The target is a cytochrome c domain-containing protein from Acidobacteriota.

Target sequence: MNAVLRCLWMIALTSTVCPSWLAAQSDAASLFKSKCVLCHAPDGSGNSPSGKALKAKDLRSEETQKKSDAELAQVITQGRNKMPAFGQKLNLGQIQQLVAYIHELAKK

Starting nanobody, numbered sequentially along the chain: QVQLQESGGGLVQAGGSLRLSCAASGSVSNFSSMGWYRQAPGKQREFVAISMFGSIDYAGSVKGRFTISRDNAKNTVYLQMNSLEPEDTAVYYCNVHYDAEYYWGQGTQVTVSA

Co-folded model of the target and the binder:
Amino acid sequence: MNAVLRCLWMIALTSTVCPSWLAAQSDAASLFKSKCVLCHAPDGSGNSPSGKALKAKDLRSEETQKKSDAELAQVITQGRNKMPAFGQKLNLGQIQQLVAYIHELAKK
Amino acid sequence: QVQLQESGGGLVQAGGSLRLSCAASGSVSNFSSMGWYRQAPGKQREFVAISMFGSIDYAGSVKGRFTISRDNAKNTVYLQMNSLEPEDTAVYYCNVHYDAEYYWGQGTQVTVSA
């Protein structure tokens, strides 16, 4: 069993998960930058020209952060008010990665 | 690295029409959004229209009178302004978003006389 397999199976729960988690985090950051930053700004605050114009929510706020993951995913999928629907542009896995990324914005 | 050039502004009587154009130059394409803002003298810059991710949105004050469209092959966004009112008098700015950055044009003056 090489180091990669040990990461998948044994000790390296964290090591295998860490590389995979880092790759997933990097993908989520890229998705957020390309799809969300326009209105939510890089920090999730909504302090951008389009975010102010369209009244984008502060993703770091308690109002946003207490919503369930399913509710956040539904908003991304279907859109809400002025927010575009992303259900035909992003698959479910990508939307779930964005939901996790939104929670990370509040932790800083 | 993105440069924007607005055109099509001018003086028009109330009830008239103008079509604004904004051509984006440079080595980039596939903007996340292209849109229009305006600023009247003594007022803050305000949102007019945006085209983003297959969606279009308008400020309430221009909805039904203004139409945004874009030609991605030419990296150009248009604003067709119909039924113009004196309150539409402003400098109109083109705005695009690419790679997490906003780019603004220099503005084109629209003046609507009574």

All structures and outcomes described here are a structural model's predictions, unverified by experiment.

The first step changed the nanobody's serine 33 to tyrosine and aspartate 57 to histidine, and the model predicted improved binding. In CDR1, Ser33 had touched only the target's Leu38, whereas the larger tyrosine also reached target Ser50. In CDR2, His57 gave up the aspartate's salt bridge to target Lys82 but still lay against that lysine and Leu54. Broader packing may have outweighed the lost charge pair, though neither mutation can take the credit alone. This design became the parent, the basis for further mutations and comparisons.

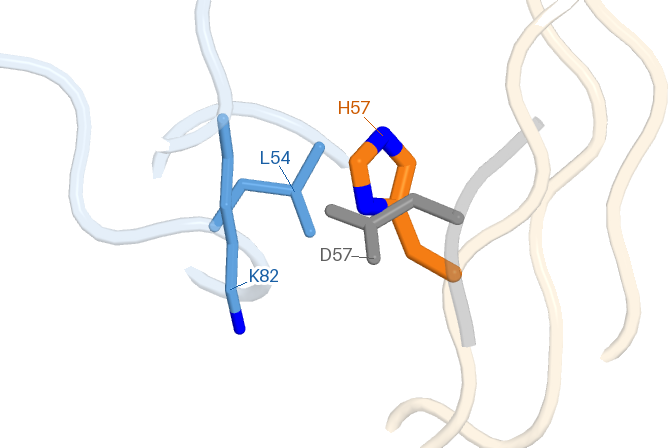
Aspartate 57 to histidine beside target Leu54 and Lys82, with the old side chain in gray, the new one in orange and target residues in blue. Dashes in these pictures mark polar contacts in a single prediction; only those that persist from model to model count as bonds in the text.

For the phenylalanine 53 to tyrosine variant, the predicted strength of binding shrank sharply. This CDR2 ring had rested on the target's Leu38 and Pro84, and with one hydroxyl added, the model could no longer place the nanobody reliably. The hydrophobic site may have had no room for the extra oxygen, or no hydrogen-bonding partner for it. Phe53 stayed.

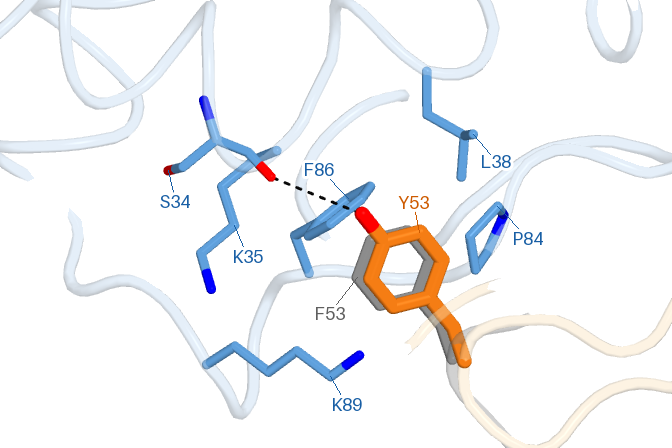
Phenylalanine 53 to tyrosine, with target Lys35, Leu38, Pro84 and Phe86.

Next came histidine 57 to phenylalanine, which left modelled binding about where it was. The new ring met the same target residues, Leu54 and Lys82. Histidine's polar nitrogens therefore seemed dispensable, and a flat surface against the leucine and the lysine's long side chain was apparently enough. With no clear gain, the parent kept His57.

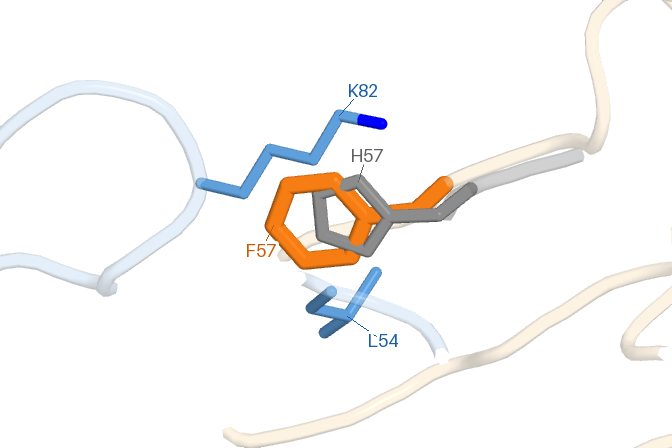
Histidine 57 to phenylalanine, against target Leu54 and Lys82.

The model's output for phenylalanine 53 to tryptophan with tyrosine 102 to lysine was severely impaired binding. No dependable complex emerged. In the parent, Tyr102 of CDR3 lay against target Leu38 and Pro49 and hydrogen bonded to the Leu38 backbone and to Ser50. A flexible, charged lysine would be a poor substitute for that ring, while tryptophan may have crowded the site by Pro84. Either could explain the loss, and both were dropped.

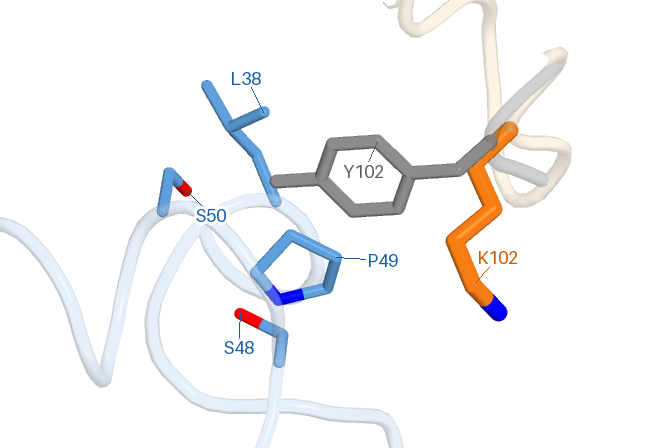
Tyrosine 102 to lysine, laid onto the parent's pose near target Leu38, Ser48, Pro49 and Ser50.

For the variant combining tyrosine 33 to tryptophan, phenylalanine 53 to isoleucine and tyrosine 102 to serine, expected binding fell steeply. The model found no convincing way to dock it. All the replaced rings had touched the target's Leu38, so this step reshaped much of the surface around that leucine, with more bulk at 33 and less at 53 and 102. The parent was retained.

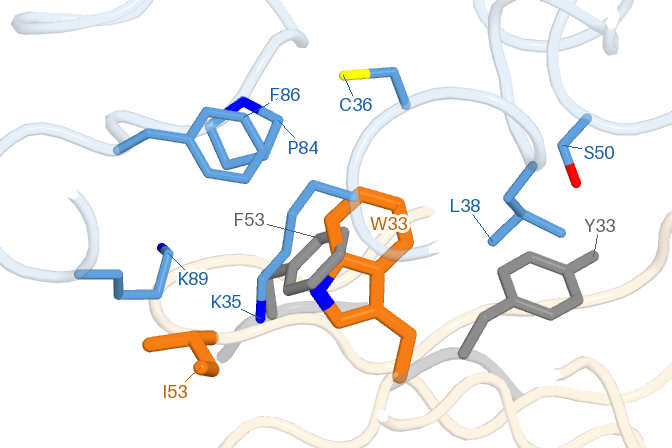
Tyrosine 33 to tryptophan and phenylalanine 53 to isoleucine, with target Leu38, Ser50, Pro84 and Phe86.

Consider tyrosine 102 to isoleucine on its own, which greatly worsened predicted binding and left the nanobody's position uncertain. Isoleucine is hydrophobic, but it is short, branched and has no side-chain group for hydrogen bonding. Greasiness alone evidently could not replace tyrosine against target Leu38 and Pro49, which suggested that the ring's shape, its hydroxyl or both mattered. Tyr102 stayed.

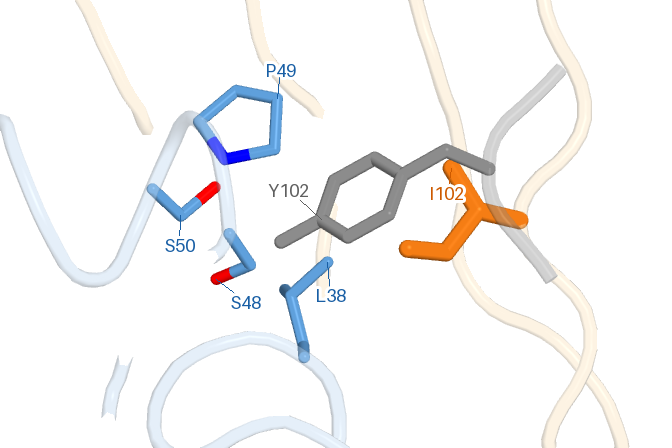
Tyrosine 102 to isoleucine, near target Leu38, Ser48, Pro49 and Ser50.

For isoleucine 50 to tyrosine, the model returned much weaker binding. The nanobody's Ile50, in CDR2, had nestled against the target's Ser50 and Leu54. The variant had no trustworthy bound structure, perhaps because a long, rigid ring could not fit a space suited to a compact side chain. The mutation was discarded.

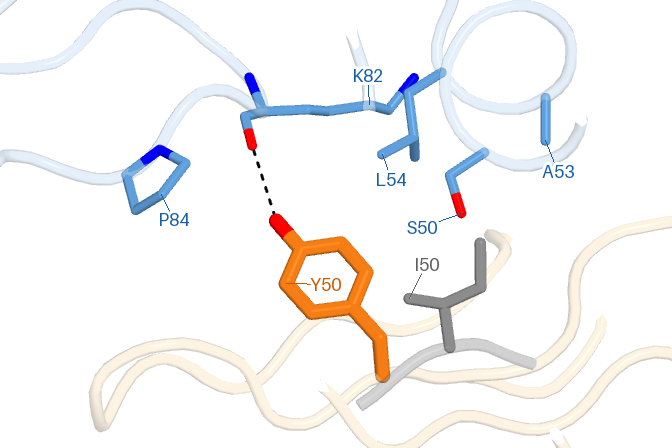
Isoleucine 50 to tyrosine, with target Ser50, Ala53 and Leu54.

With tyrosine 33 to serine, histidine 57 to tyrosine and histidine 97 to phenylalanine together, the computed strength of binding persisted, roughly unchanged. Tyr57 added a hydrogen bond to the backbone of target Lys82, and Phe97 in CDR3 extended its reach from target Leu38 to Val37. Meanwhile, Ser33 no longer touched target Ser50, and the nanobody's Ile50 lost its contacts. Gains and losses may have cancelled, and the parent stood.

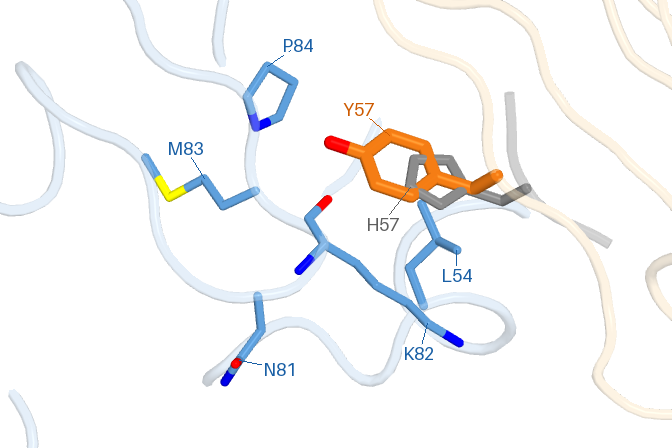
Histidine 57 to tyrosine, beside target Leu54, Lys82 and Pro84.

The following step combined tyrosine 33 to isoleucine, aspartate 99 to asparagine and tyrosine 102 to glutamine, which made predicted binding far worse. The model could not settle on a complex. Neutralizing Asp99 in CDR3 ruled out its salt bridge to target Lys33, and the other mutations removed rings from around target Leu38. Given the earlier isoleucine result, losing Tyr102 could have been enough by itself. None was kept.

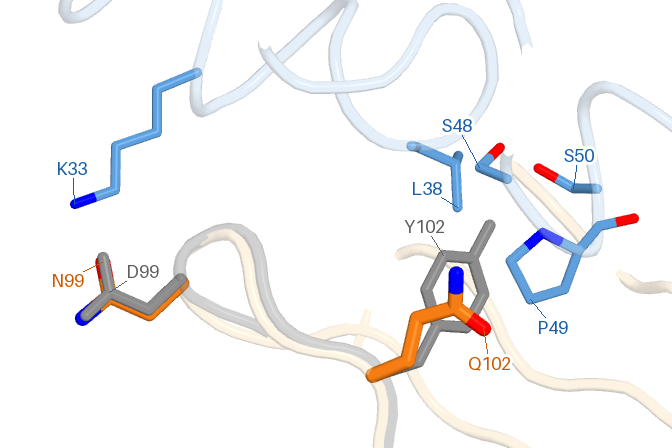
Tyrosine 102 to glutamine and aspartate 99 to asparagine, laid onto the parent's pose near target Lys33, Leu38 and Pro49.

Modelling tyrosine 33 to arginine with histidine 97 to phenylalanine indicated impaired binding. Phe97 again covered target Val37 and Leu38, but Arg33 found no lasting partner where tyrosine had met Leu38 and Ser50. The nanobody's Phe53 also slipped off Pro84, and the Asp99 salt bridge disappeared. A charged side chain beside the target's leucine was a plausible culprit, although this pair could not prove it. The parent was unchanged.

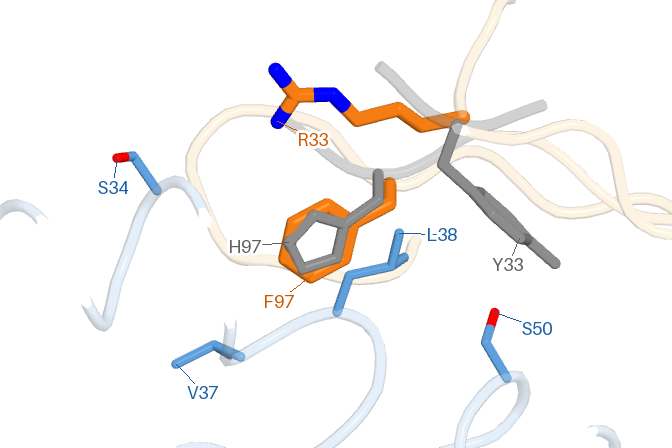
Histidine 97 to phenylalanine and tyrosine 33 to arginine, with target Val37, Leu38 and Ser50.

For the variant carrying tyrosine 33 to histidine, alanine 100 to glycine and tyrosine 102 to asparagine, predicted binding dropped a long way. No credible binding arrangement was found. Glycine removed the methyl group that had touched target Lys33 and may have loosened CDR3, while asparagine, though able to hydrogen bond, offered no ring for Leu38 and Pro49. With position 33 also smaller, the blame could not be divided, and the variant was set aside.

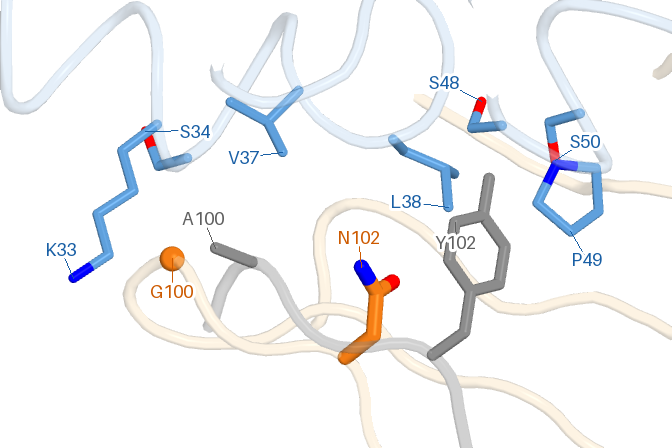
Tyrosine 102 to asparagine and alanine 100 to glycine, near target Lys33, Leu38, Pro49 and Ser50.

Take methionine 52 to phenylalanine, histidine 57 to tyrosine and histidine 97 to tyrosine, which together worsened modelled binding. Tyr57 and Tyr97 formed hydrogen bonds to the backbone of target Lys82 and Lys33, respectively. However, Phe52 in CDR2 missed Leu54, which methionine had reached along with Leu38, Cys39 and Pro84. Neighboring Phe53 left Leu38 and Pro84 for Lys89, and the Asp99 salt bridge was lost. The new hydrogen bonds apparently could not pay for this disruption, so the parent remained.

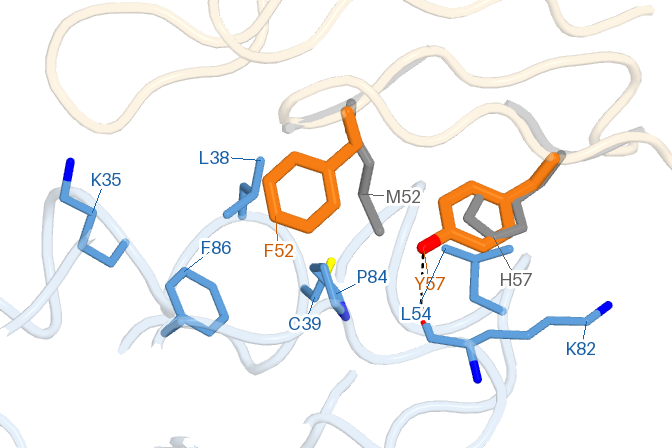
Methionine 52 to phenylalanine and histidine 57 to tyrosine, with target Leu38, Cys39, Leu54, Lys82 and Pro84.

The model's verdict on serine 55 to glutamine was improved binding. This CDR2 serine had made no consistent contact, but the longer glutamine reached the target's Pro84, a residue already touched by the nanobody's Met52 and Phe53. Met52 lost its contact with Leu38, yet the extra coverage of the proline seemed to be worth more. Gln55 was carried forward in the new parent.

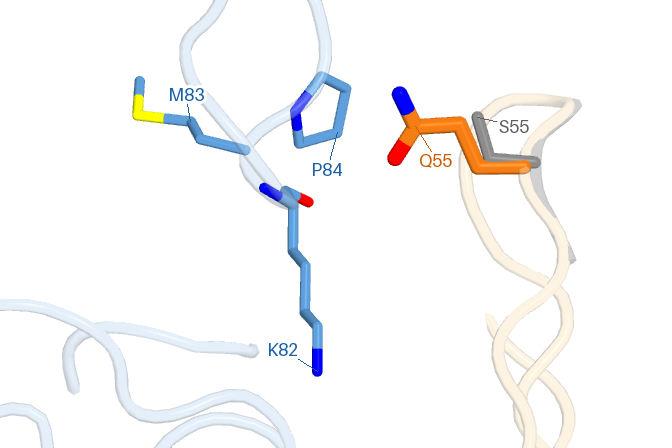
Serine 55 to glutamine, beside target Lys82, Met83 and Pro84.

For the serine 32 to tyrosine, histidine 97 to phenylalanine and tyrosine 102 to phenylalanine variant, the predicted strength of binding grew. Tyr32 in CDR1 only grazed target Lys35, where serine had made no stable contact. Phe97 put a less polar ring on Val37 and Leu38, both touched by histidine in this parent. Phe102 gave up tyrosine's hydrogen bonds but kept Leu38 and Pro49 and added Ser48, and the Asp99 salt bridge vanished. Better hydrophobic packing may explain the gain, though no mutation was isolated. All three entered the parent.

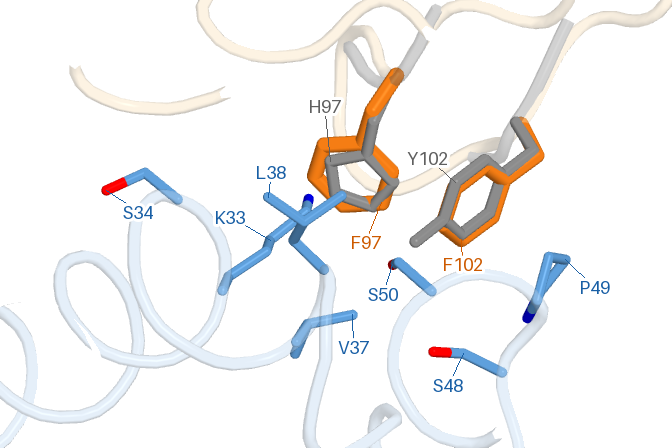
Tyrosine 102 to phenylalanine and histidine 97 to phenylalanine, with target Val37, Leu38, Ser48 and Pro49.

Then came isoleucine 56 to threonine, histidine 57 to tyrosine and phenylalanine 102 to tyrosine, which lowered expected binding. Tyr102 regained hydrogen bonds to the target's Leu38 backbone and Ser50, and Tyr57 bonded to the Lys82 backbone. Against that, position 102 lost Ser48 and Met52 lost Leu54. Neither residue at CDR2 position 56 held a contact, so any effect there was probably indirect. The contacts did not fully explain the decline, and the parent was kept.

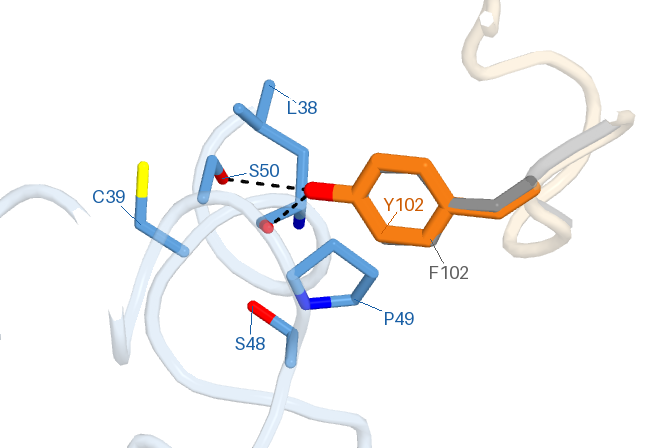
Phenylalanine 102 to tyrosine, near target Leu38, Ser48, Pro49 and Ser50.

The prediction for tyrosine 33 to tryptophan, isoleucine 50 to glycine and histidine 57 to tryptophan was heavily impaired binding. The model could not position this nanobody with any certainty. Glycine stripped away the side chain that had met target Ser50 and Leu54, and the bulky tryptophans, at positions facing those same residues, apparently could not compensate and may have clashed. All three were rejected.

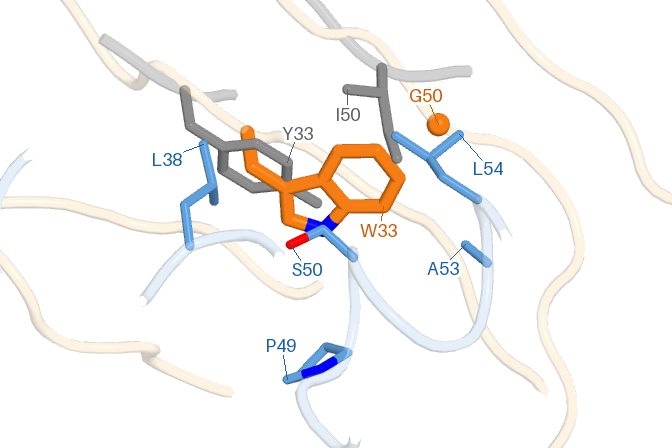
Tyrosine 33 to tryptophan and isoleucine 50 to glycine, with target Leu38, Ser50 and Leu54.

For the variant with isoleucine 50 to alanine, phenylalanine 53 to glutamate and phenylalanine 97 to alanine, computed binding weakened drastically. No reliable complex was obtained. The alanines cut back the side chains facing target Ser50, Leu54, Val37 and Leu38, while glutamate put a charge where a ring had lain against Leu38, Pro84 and Phe86. Any of these could have been costly, and the parent stood.

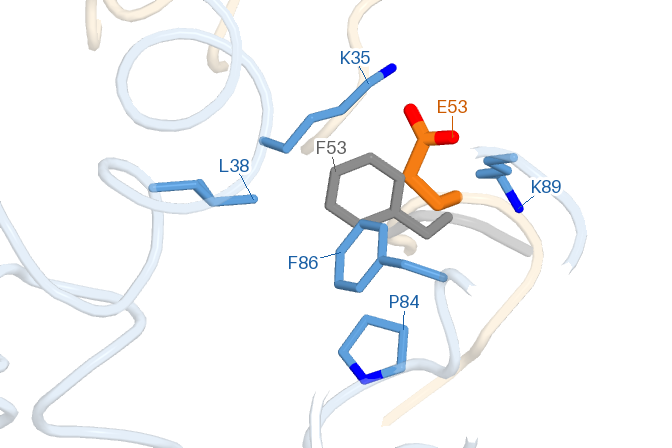
Phenylalanine 53 to glutamate, laid onto the parent's pose among target Lys35, Leu38, Pro84, Phe86 and Lys89.

Consider tyrosine 33 to histidine by itself, which worsened predicted binding. The smaller ring still touched the target's Leu38 but fell short of its Ser50. That suggested tyrosine's value lay partly in spanning the distance between them, and Tyr33 stayed.

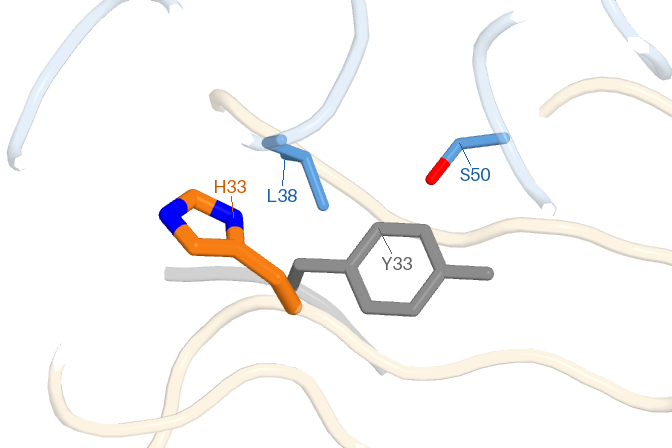
Tyrosine 33 to histidine, beside target Leu38 and Ser50.

The best design overall was thus the parent carrying Tyr32, Tyr33, Gln55, His57, Phe97 and Phe102. It was predicted to bind far better than the starting nanobody, although the model was only moderately confident in its interface.

Final sequence: QVQLQESGGGLVQAGGSLRLSCAASGSVSNFYYMGWYRQAPGKQREFVAISMFGQIHYAGSVKGRFTISRDNAKNTVYLQMNSLEPEDTAVYYCNVFYDAEFYWGQGTQVTVSA

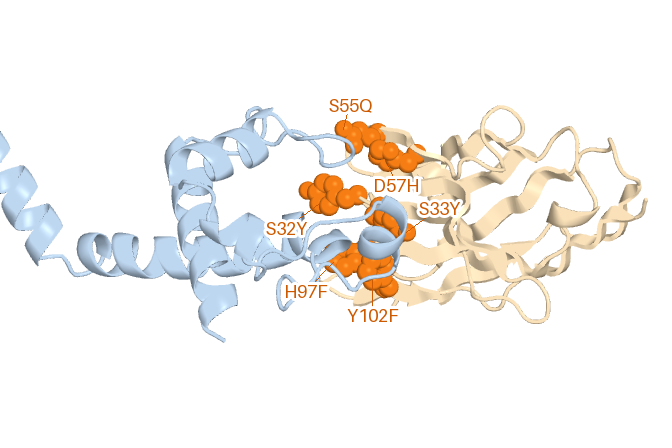
The whole final complex, with the target in pale blue, the nanobody in pale orange and side chains that differ from the start as orange spheres.

The predictions favored a binder that surrounded the target's Leu38 with aromatic rings, here at nanobody positions 33, 53, 97 and 102. Position 53 was the strictest, with every design lacking phenylalanine faring far worse. Position 102 accepted phenylalanine or tyrosine against target Pro49, but no design with a nonaromatic residue there held up. Tyrosine was preferred at 33, where it also reached target Ser50, and phenylalanine at 97 suited Val37, though it was never tested alone.

Around that core, the model favored a medium-sized hydrophobic isoleucine at nanobody position 50 and a flexible methionine at 52 against target Leu54, a glutamine at 55 long enough to reach Pro84, and histidine or phenylalanine at 57 along Lys82. The nanobody's framework residues Tyr37, Phe47 and Trp104, never mutated, supported the target's stretch from Pro49 to Ala53.

The predictions argued against even an added hydroxyl at 53, a large ring at 50, and small or charged replacements among the side chains around target Leu38. They also gave little reason to trade packing for polar contacts: designs that added backbone hydrogen bonds through tyrosine at 57 never came out ahead, and the best design kept neither of the starting salt bridges.